Target, a C6 domain-containing protein from Panagrolaimus (possibly a single domain of it): MDAFYIIDCTSCTAGQVTFTPMTTPDTEDSVNGGIGVDGNGCSTLTAICPANPNAGLFVFMQFNGGEGGPVDEGGAEIRAVLMCVNGQWTFTQGGITRVITEVNCVIGTPP

Starting design, a 90-residue minibinder: MEKELEKDLRKVERKIYRMIEERLRKGEPVDKDEMLSYLFIFYRRLRERYVEKYGKSPRIRQRIYRIVRRRVRRMYITLKRILREIKRRQ

Folding the sequences together gives this model.
């Protein structure tokens, strides 16, 4: 086994990402969906925002205390797969790759 | 407070539209999730500021939440329509 190759994309740990719990009525607990392995043997981490309990109202996965992420307009569960790259969890959206250190789930609330 | 909050909410809306226009002027892609993210981030920050400043009573906090939620919902619908049209043309 080539340790140099594997360490670069297998060295990430779940503790590198904070999964922020609900703090206001328009947030919900973010969920650590666990570490997996992709088709190349590199580690992945699934971040989850549960479905909005209020049907038809959005779910928004916010990263790093103020960075945007996936949105589900209908309020379905969001699963974002983070990739381990050079010892850091990353997420790619719109051609831009960012290091992720915190996940917070924002939901639409009824009027 | 409510008049001031409505004025600040309109400023958030204008900021989002200026960001979109700048991307279009530069020939850059306008990503739907990115723009919706800014909407949610900016309105939540504004709401938190008003709750901190004015929201000591539950009634006032609820009123702030309601005003912001109403505006966000309207802007969300409009922004989705605009972003859908932009994507169709690109």
């Amino acid at each position: 086994m080539d340790a140099f190759y594997i360490i670069d994309c297998t060295s990430c740990t779940a503790g590198q990402v904070t999964f922020t719990p609900m703090t206001t009525p328009d947030t919900e607990d973010s969920v650590n969906g666990g570490i997996g392995v992709d088709g190349n043997g590199c580690s992945t981490l699934t971040a989850i925002c549960p479905a909005n309990p209020n049907a038809g109202l959005f779910v928004f996965m916010q990263f790093n205390g103020g960075e945007g992420g996936p949105v589900d307009e209908g309020g379905a569960e969001i699963r974002a797969v983070l990739m381990c790259v050079n010892g850091q969890w990353t997420f790619t959206q719109g051609g831009i790759t960012r290091v992720i250190t915190e996940v917070n789930c924002v939901i639409g609330t009824p009027p | 407070m409510e008049k001031e909050l409505e004025k600040d909410l309109r400023k958030v809306e204008r900021k989002i539209y200026r960001m979109i226009e700048e991307r279009l002027r530069k020939g850059e892609p306008v990503d739907k999730d990115e723009m919706l993210s800014y909407l949610f981030i900016f309105y939540r920050r504004l709401r938190e500021r008003y709750v901190e400043k004015y929201g000591k009573s539950p009634r006032i906090r609820q009123r702030i939440y309601r005003i912001v939620r109403r505006r966000v919902r309207r802007m969300y619908i409009t922004l989705k329509r605009i972003l859908r049209e932009i994507k169709r043309r690109q």

The site comprised hydrophobic strand residues of the target (F58, F60, V71 and V106), the acidic D26 and E73, a glycine-rich loop around G66 to G69, and the terminal P110 and P111. Binder helix 2 lay across the strands and loop, with salt bridges from R44 and R47 to target D26 and from K32 to target E73. Helix 3 reached target E73 and the terminal prolines. All structures and binding outcomes here are computed predictions, with no experimental measurements behind them.

## Trial 1: I41V/R47V

Relative to the starting design, I41V/R47V weakened the predicted interaction. In binder helix 2, I41 had rested against target F60, G66 and E67, and R47 had formed a salt bridge with target D26. The variant could not be placed reliably on the target. Valine shortens the first side chain and removes the charge of the second, so either mutation could have been responsible. Neither was kept.

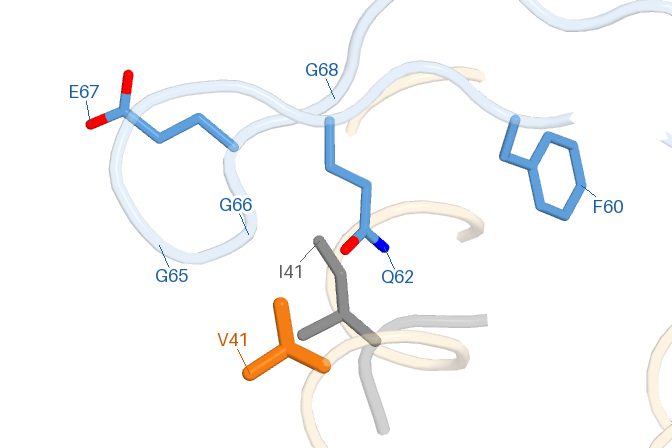
Binder mutation I41V, with the old side chain in gray, the new one in orange, and target F60, Q62 and G65 to G68 in blue. Here and below, any dashes link polar atoms that lie close in one sampled model; the text goes by what most predictions agree on, which may be fewer bonds.

## Trial 2: V72L

The outcome of V72L for predicted engagement of the target was an improvement. Neither side chain at this helix 3 position touched the target consistently, so direct contacts did not explain the gain. Elsewhere, binder D31 met target G94 and binder Y38 met target E67 and G68, while binder F40 lost target V71. The larger leucine may have adjusted how the helices sat. V72L was carried forward.

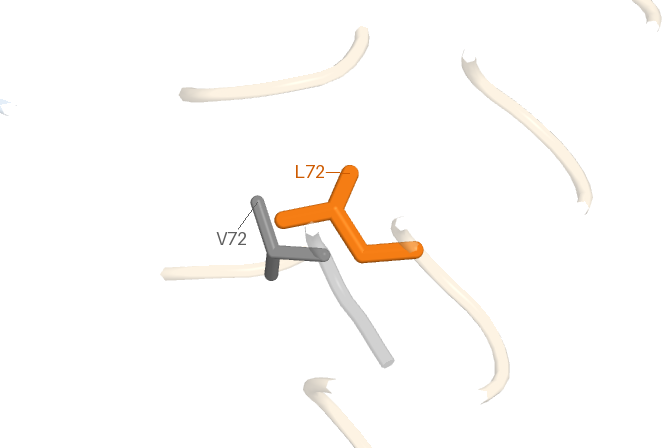
Binder mutation V72L, with no target residue near enough to be drawn.

## Trial 3: F40L/R69W

Once F40L/R69W was introduced, the design was predicted to bind more tightly. In helix 2, L40 preserved the contacts of the phenylalanine with target F58 and F60. In helix 3, R69 had been left without a stable partner in the preceding design, whereas W69 lay against target L57 and G108 to P111. A broad indole ring is well suited to such a surface of leucine, backbone and proline rings.

Binder Y65, L72 and R73 also gained contacts, with target P111, F58 and L57 respectively. This trial alone could not divide the credit, and both mutations joined V72L in the best design so far.

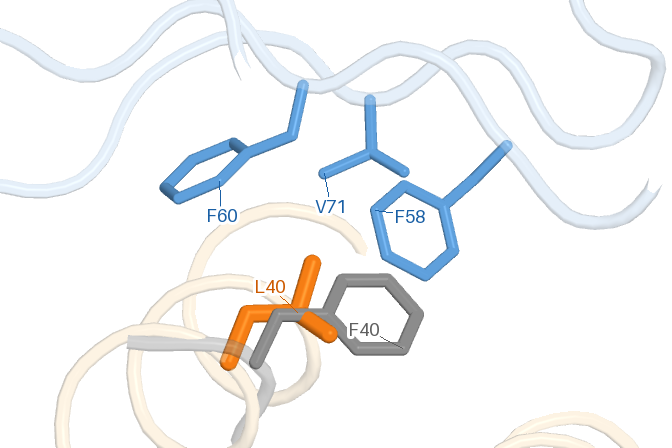
Binder mutation F40L beside target F58, F60 and V71.

## Trial 4: Y65Q

Compared with the best design so far, Y65Q left the predicted interaction about as strong as before. Glutamine at this helix 3 position leaned on target P111, as tyrosine had, suggesting that the contact did not require an aromatic ring. The binder retained Y65.

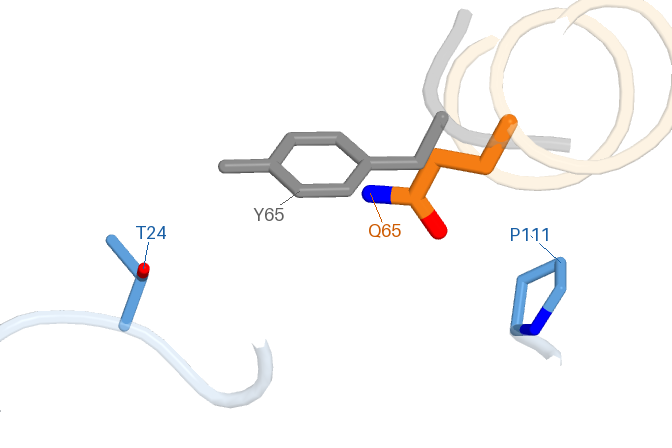
Binder mutation Y65Q with target T24 and P111.

## Trial 5: Y65E/L72E

The result of Y65E/L72E was a large loss in modelled engagement. Binder Y65 had contacted target P111, and binder L72 target F58, but the variant had no dependable binding orientation. Carboxylates are costly to strip of water against such nonpolar partners. Because glutamine had been tolerated at binder position 65, the added charges or the loss of leucine seemed likelier causes than the loss of tyrosine. The pair was discarded.

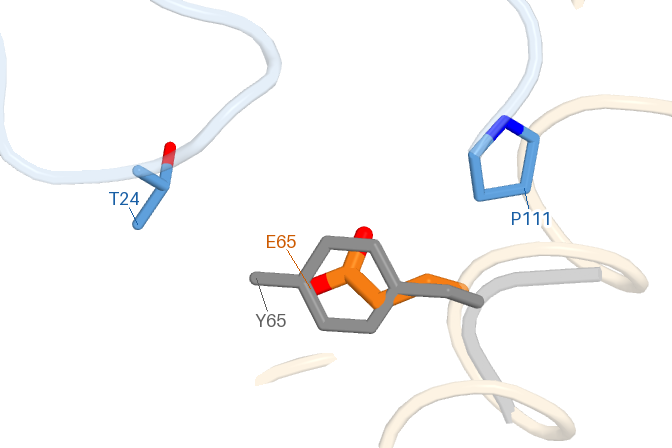
Binder mutation Y65E, laid onto the earlier design's pose, with target T24 and P111.

## Trial 6: R47Q

With R47Q in place, the design became a much weaker predicted binder. The salt bridge from this helix 2 position to target D26 gave way to a hydrogen bond, and binder Y76 lost contact with target V71. Glutamine still reached the aspartate, which suggested that the positive charge mattered and that a neutral donor could not replace it. The binder kept R47.

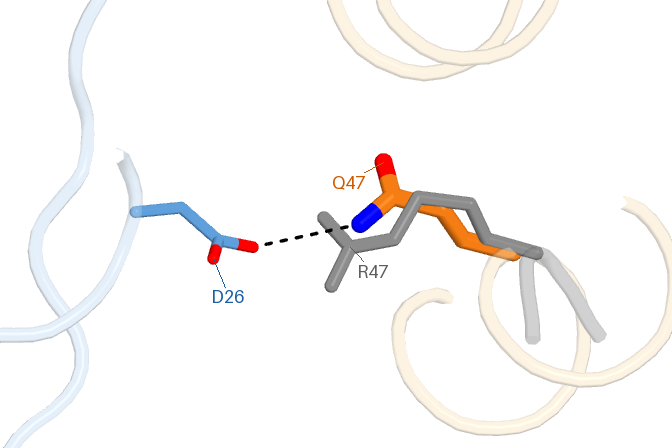
Binder mutation R47Q with target D26.

## Trial 7: I41E/Q62A

Against the best design so far, I41E/Q62A made the computed interaction far weaker. Binder I41 had fitted against target F60, G66 and E67, whereas E41 only grazed target Q62, G65 and G66. In helix 3, the binder's own Q62 had brushed target P111, and alanine made no lasting contact.

Binder Y76 also left target L57 and V71 for E73, and a salt bridge appeared between binder E34 and target R98. Removing hydrophobic cover from target F60 while adding an acid near target E67 was a plausible cause, although I41E was not tested alone. Both mutations were dropped.

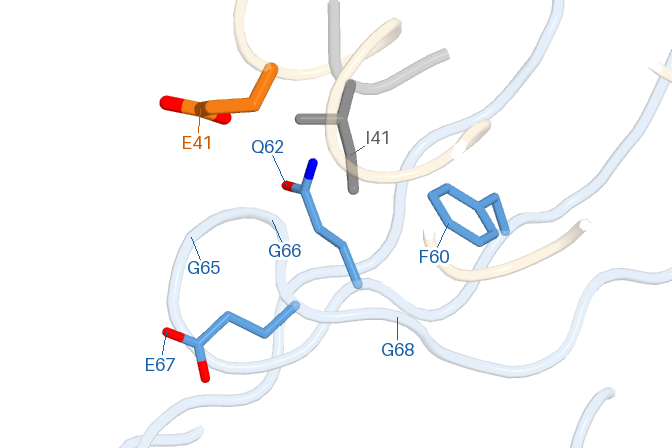
Binder mutation I41E among target F60, Q62 and G65 to G68.

## Trial 8: W69R

The outcome of the reversion W69R for predicted engagement was a loss. Tryptophan had spanned target L57 and G108 to P111, while arginine touched only P110. Binder L72 also lost target F58, and binder R44 lost target V106. Since L40 was unchanged, this trial isolated a benefit of the binder's tryptophan, probably from anchoring helix 3 against the end of the target chain. W69 stayed.

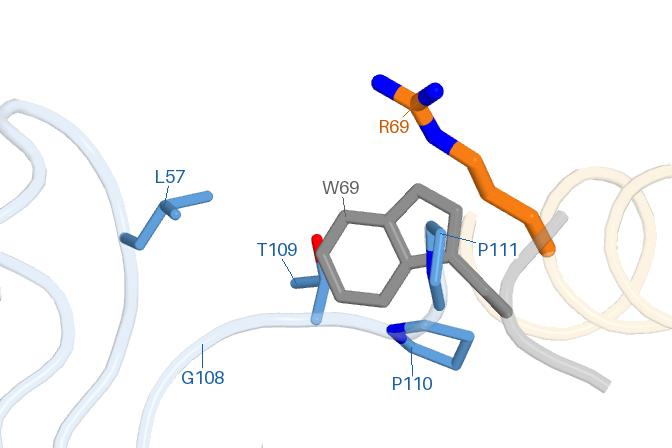
Binder mutation W69R with target L57 and G108 to P111.

## Trial 9: R47V/R66Q

After R47V/R66Q was introduced, the design was expected to bind far more weakly. Binder R47 had paired with target D26, and R66 in helix 3 had lain against target P111. No trustworthy complex emerged for the variant. The result agreed with a need for positive charge at binder position 47, though R66Q may have contributed. Both arginines were retained.

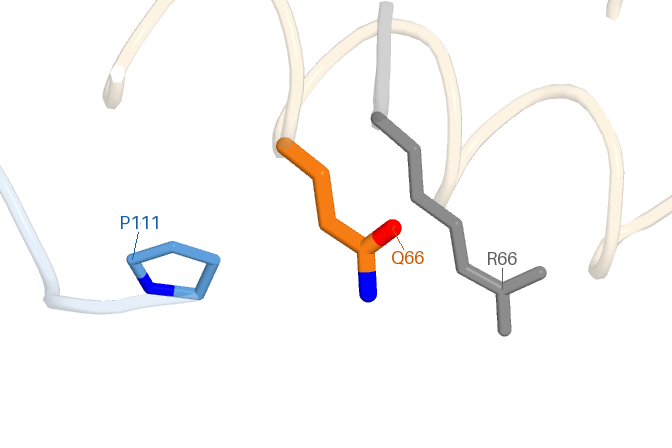
Binder mutation R66Q near target P111.

## Trial 10: R45D

Relative to the best design so far, R45D greatly weakened the predicted interaction. R45 in helix 2 had only skimmed target G65 and G66, yet the variant could not be positioned with confidence. So light a contact did not account for the size of the loss. One possibility was that aspartate was repelled by the acidic site, including E67 in the same target loop. The mutation was rejected.

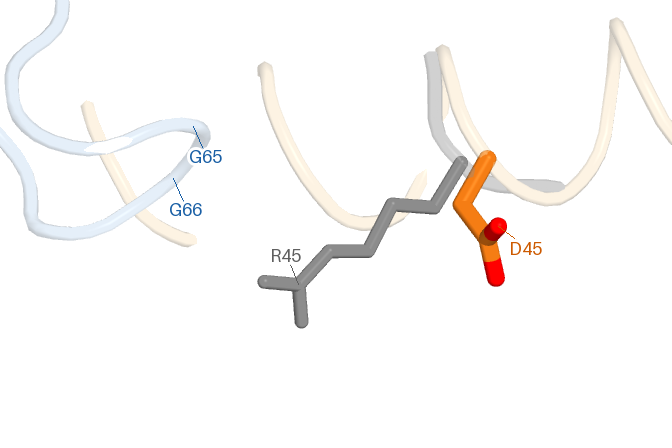
Binder mutation R45D beside target G65 and G66.

## Trial 11: Y65W/L72Y

Y65W/L72Y produced a large loss in computed engagement. The original helix 3 residues had contacted target P111 and F58 respectively, and the variant found no reliable placement. Both replacements were bulkier, and tyrosine added a hydroxyl where leucine had met a nonpolar ring. Crowding was therefore a reasonable inference, but it could not be assigned to either position. Neither mutation was adopted.

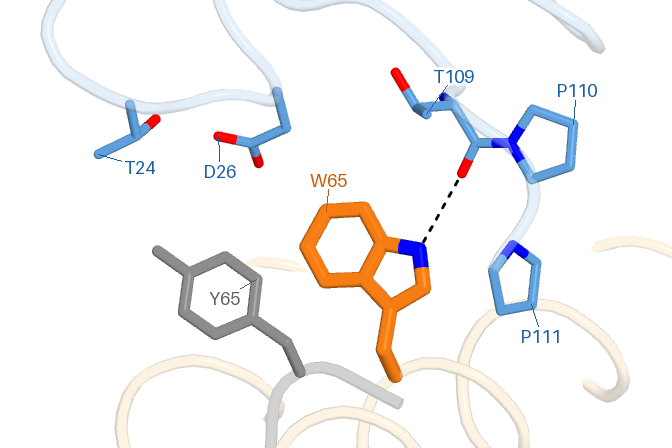
Binder mutation Y65W with target T24, D26 and T109 to P111.

## Trial 12: K32R/Y38S

Once K32R/Y38S was introduced, the design became a much tighter predicted binder. In helix 2, K32 had formed a salt bridge with target E73, whereas R32 hydrogen-bonded to the backbone of target V71. The long arginine side chain ends in a group well suited to donating to backbone carbonyls. Neither Y38 nor S38 held a steady target contact in this background.

Binder D31 also regained target G94, and binder R45 formed a hydrogen bond to the backbone of target G66. An indirect effect of the smaller serine could not be excluded, and the pair was carried forward together.

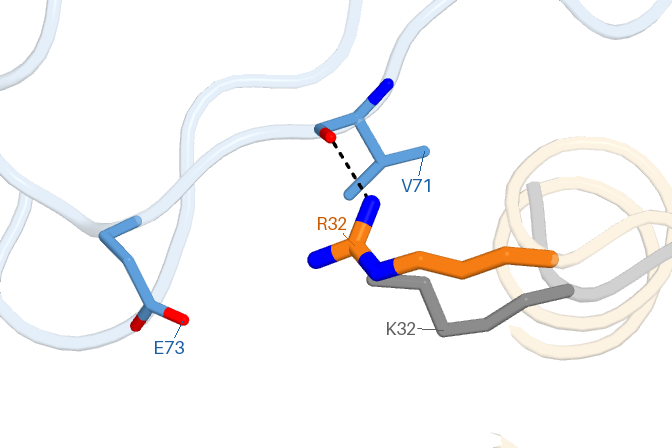
Binder mutation K32R with target V71 and E73.

## Trial 13: L36I/M75Y

Compared with the new best design, L36I/M75Y made the modelled interaction weaker. L36 in helix 2 had rested on target V71, and I36 touched E73 as well. Position 75 in helix 3 had no persistent target contact before or after.

Binder R32 lost its backbone hydrogen bond, binder D31 lost target G94, and binder D33 left target P70 and came near the like-charged E73. The β-branched isoleucine may have shifted this end of the helix, although M75Y could also have played a part. The pair was not kept.

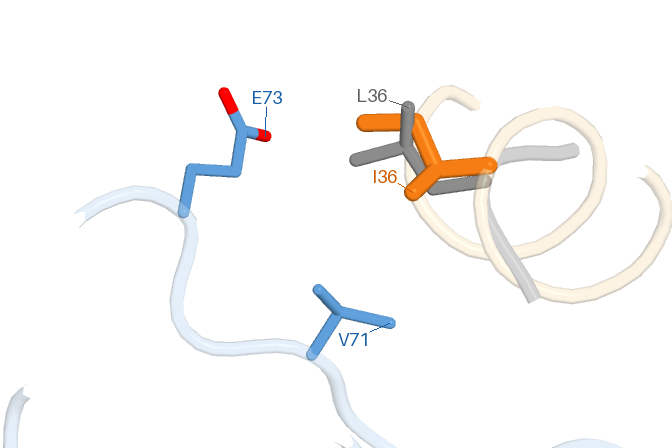
Binder mutation L36I beside target V71 and E73.

## Trial 14: R32A

The outcome of R32A for predicted engagement was a large loss. Alanine could not form the hydrogen bond to the backbone of target V71, and binder D31, D33 and L36 lost target G94, P70 and V71 respectively. The arginine thus appeared to hold the start of helix 2 against the target, and it was retained. This comparison with alanine did not establish how much of the gain in trial 12 came from K32R.

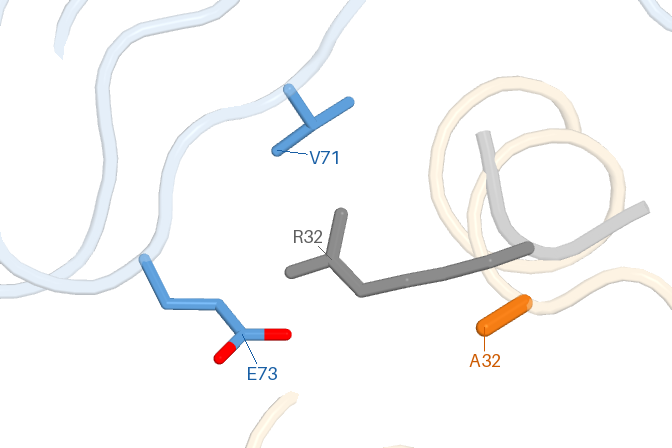
Binder mutation R32A with target V71 and E73.

## Trial 15: L36I/P58R

With L36I/P58R, the design became a weaker binder in the prediction. Binder I36 again added target E73 to the leucine's contact with V71, while neither proline nor arginine at position 58 in helix 3 engaged the target steadily. As in trial 13, binder R32 lost its hydrogen bond and binder D33 approached target E73. The same pattern with a different second mutation pointed to L36I, though it was never tested alone. Both mutations were set aside.

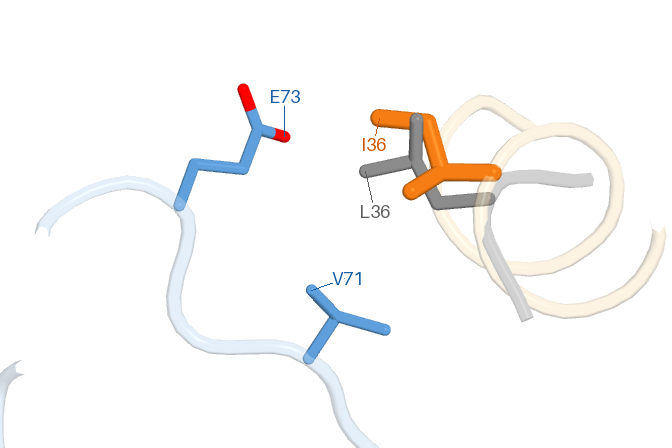
Binder mutation L36I in the L36I/P58R variant, with target V71 and E73.

## Trial 16: D31S/R66L

Relative to the best design so far, D31S/R66L made the predicted interaction much weaker. D31, in the binder loop before helix 2, had contacted target G94, and binder R66 had only brushed target P111. The variant gave no dependable complex, and these modest contacts left the size of the loss unexplained. Altered loop geometry or the loss of a positive charge may have contributed. Neither mutation was kept.

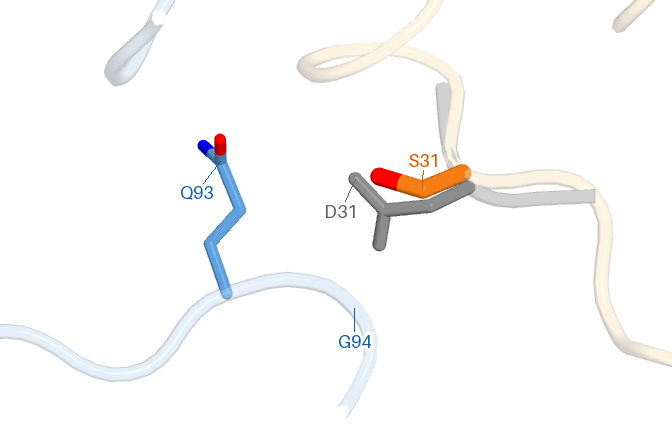
Binder mutation D31S, laid onto the earlier design's pose, with target Q93 and G94.

## The final design and the target's preferences

The best design overall came from trial 12 and carried K32R/Y38S/F40L/R69W/V72L. It was predicted to bind far better than the starting design, and its interface was modelled with confidence.

Final design: MEKELEKDLRKVERKIYRMIEERLRKGEPVDRDEMLSSLLIFYRRLRERYVEKYGKSPRIRQRIYRIVWRRLRRMYITLKRILREIKRRQ

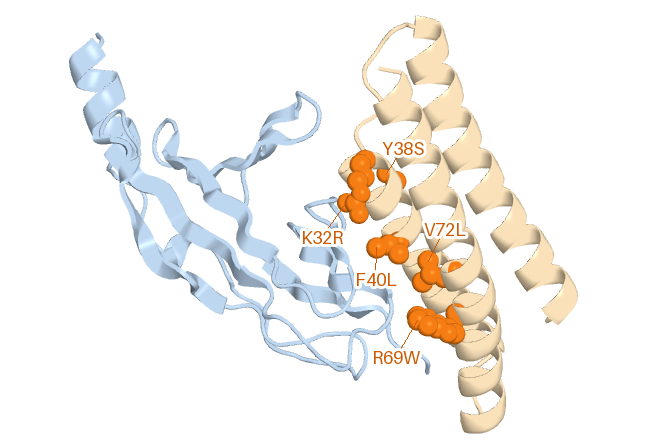
The whole final complex, with the target in pale blue, the binder in pale orange and the side chains that differ from the start as orange spheres.

The predictions favored a hydrophobic center of medium-sized aliphatic side chains, with binder L36, L40, I41 and L72 covering target F58, F60 and V71. Aromatic residues in helix 3 extended this patch: Y76 lay on target L57, F58 and V71, and W69 spanned target L57 and G108 to P111. Tryptophan was preferred to arginine there, whereas binder position 65 accepted tyrosine or glutamine.

Around that center, the predictions favored arginines. Binder R44 and R47 paired with target D26, while binder R32 and R45 hydrogen-bonded to the target backbone at V71 and G66. Single mutations argued against truncating binder position 32, neutralizing 47 or making 45 acidic. With less certainty, paired mutations argued against isoleucine at 36, glutamate at 41, acidic or bulkier residues at 65 and 72 together, and replacing D31 and R66 together.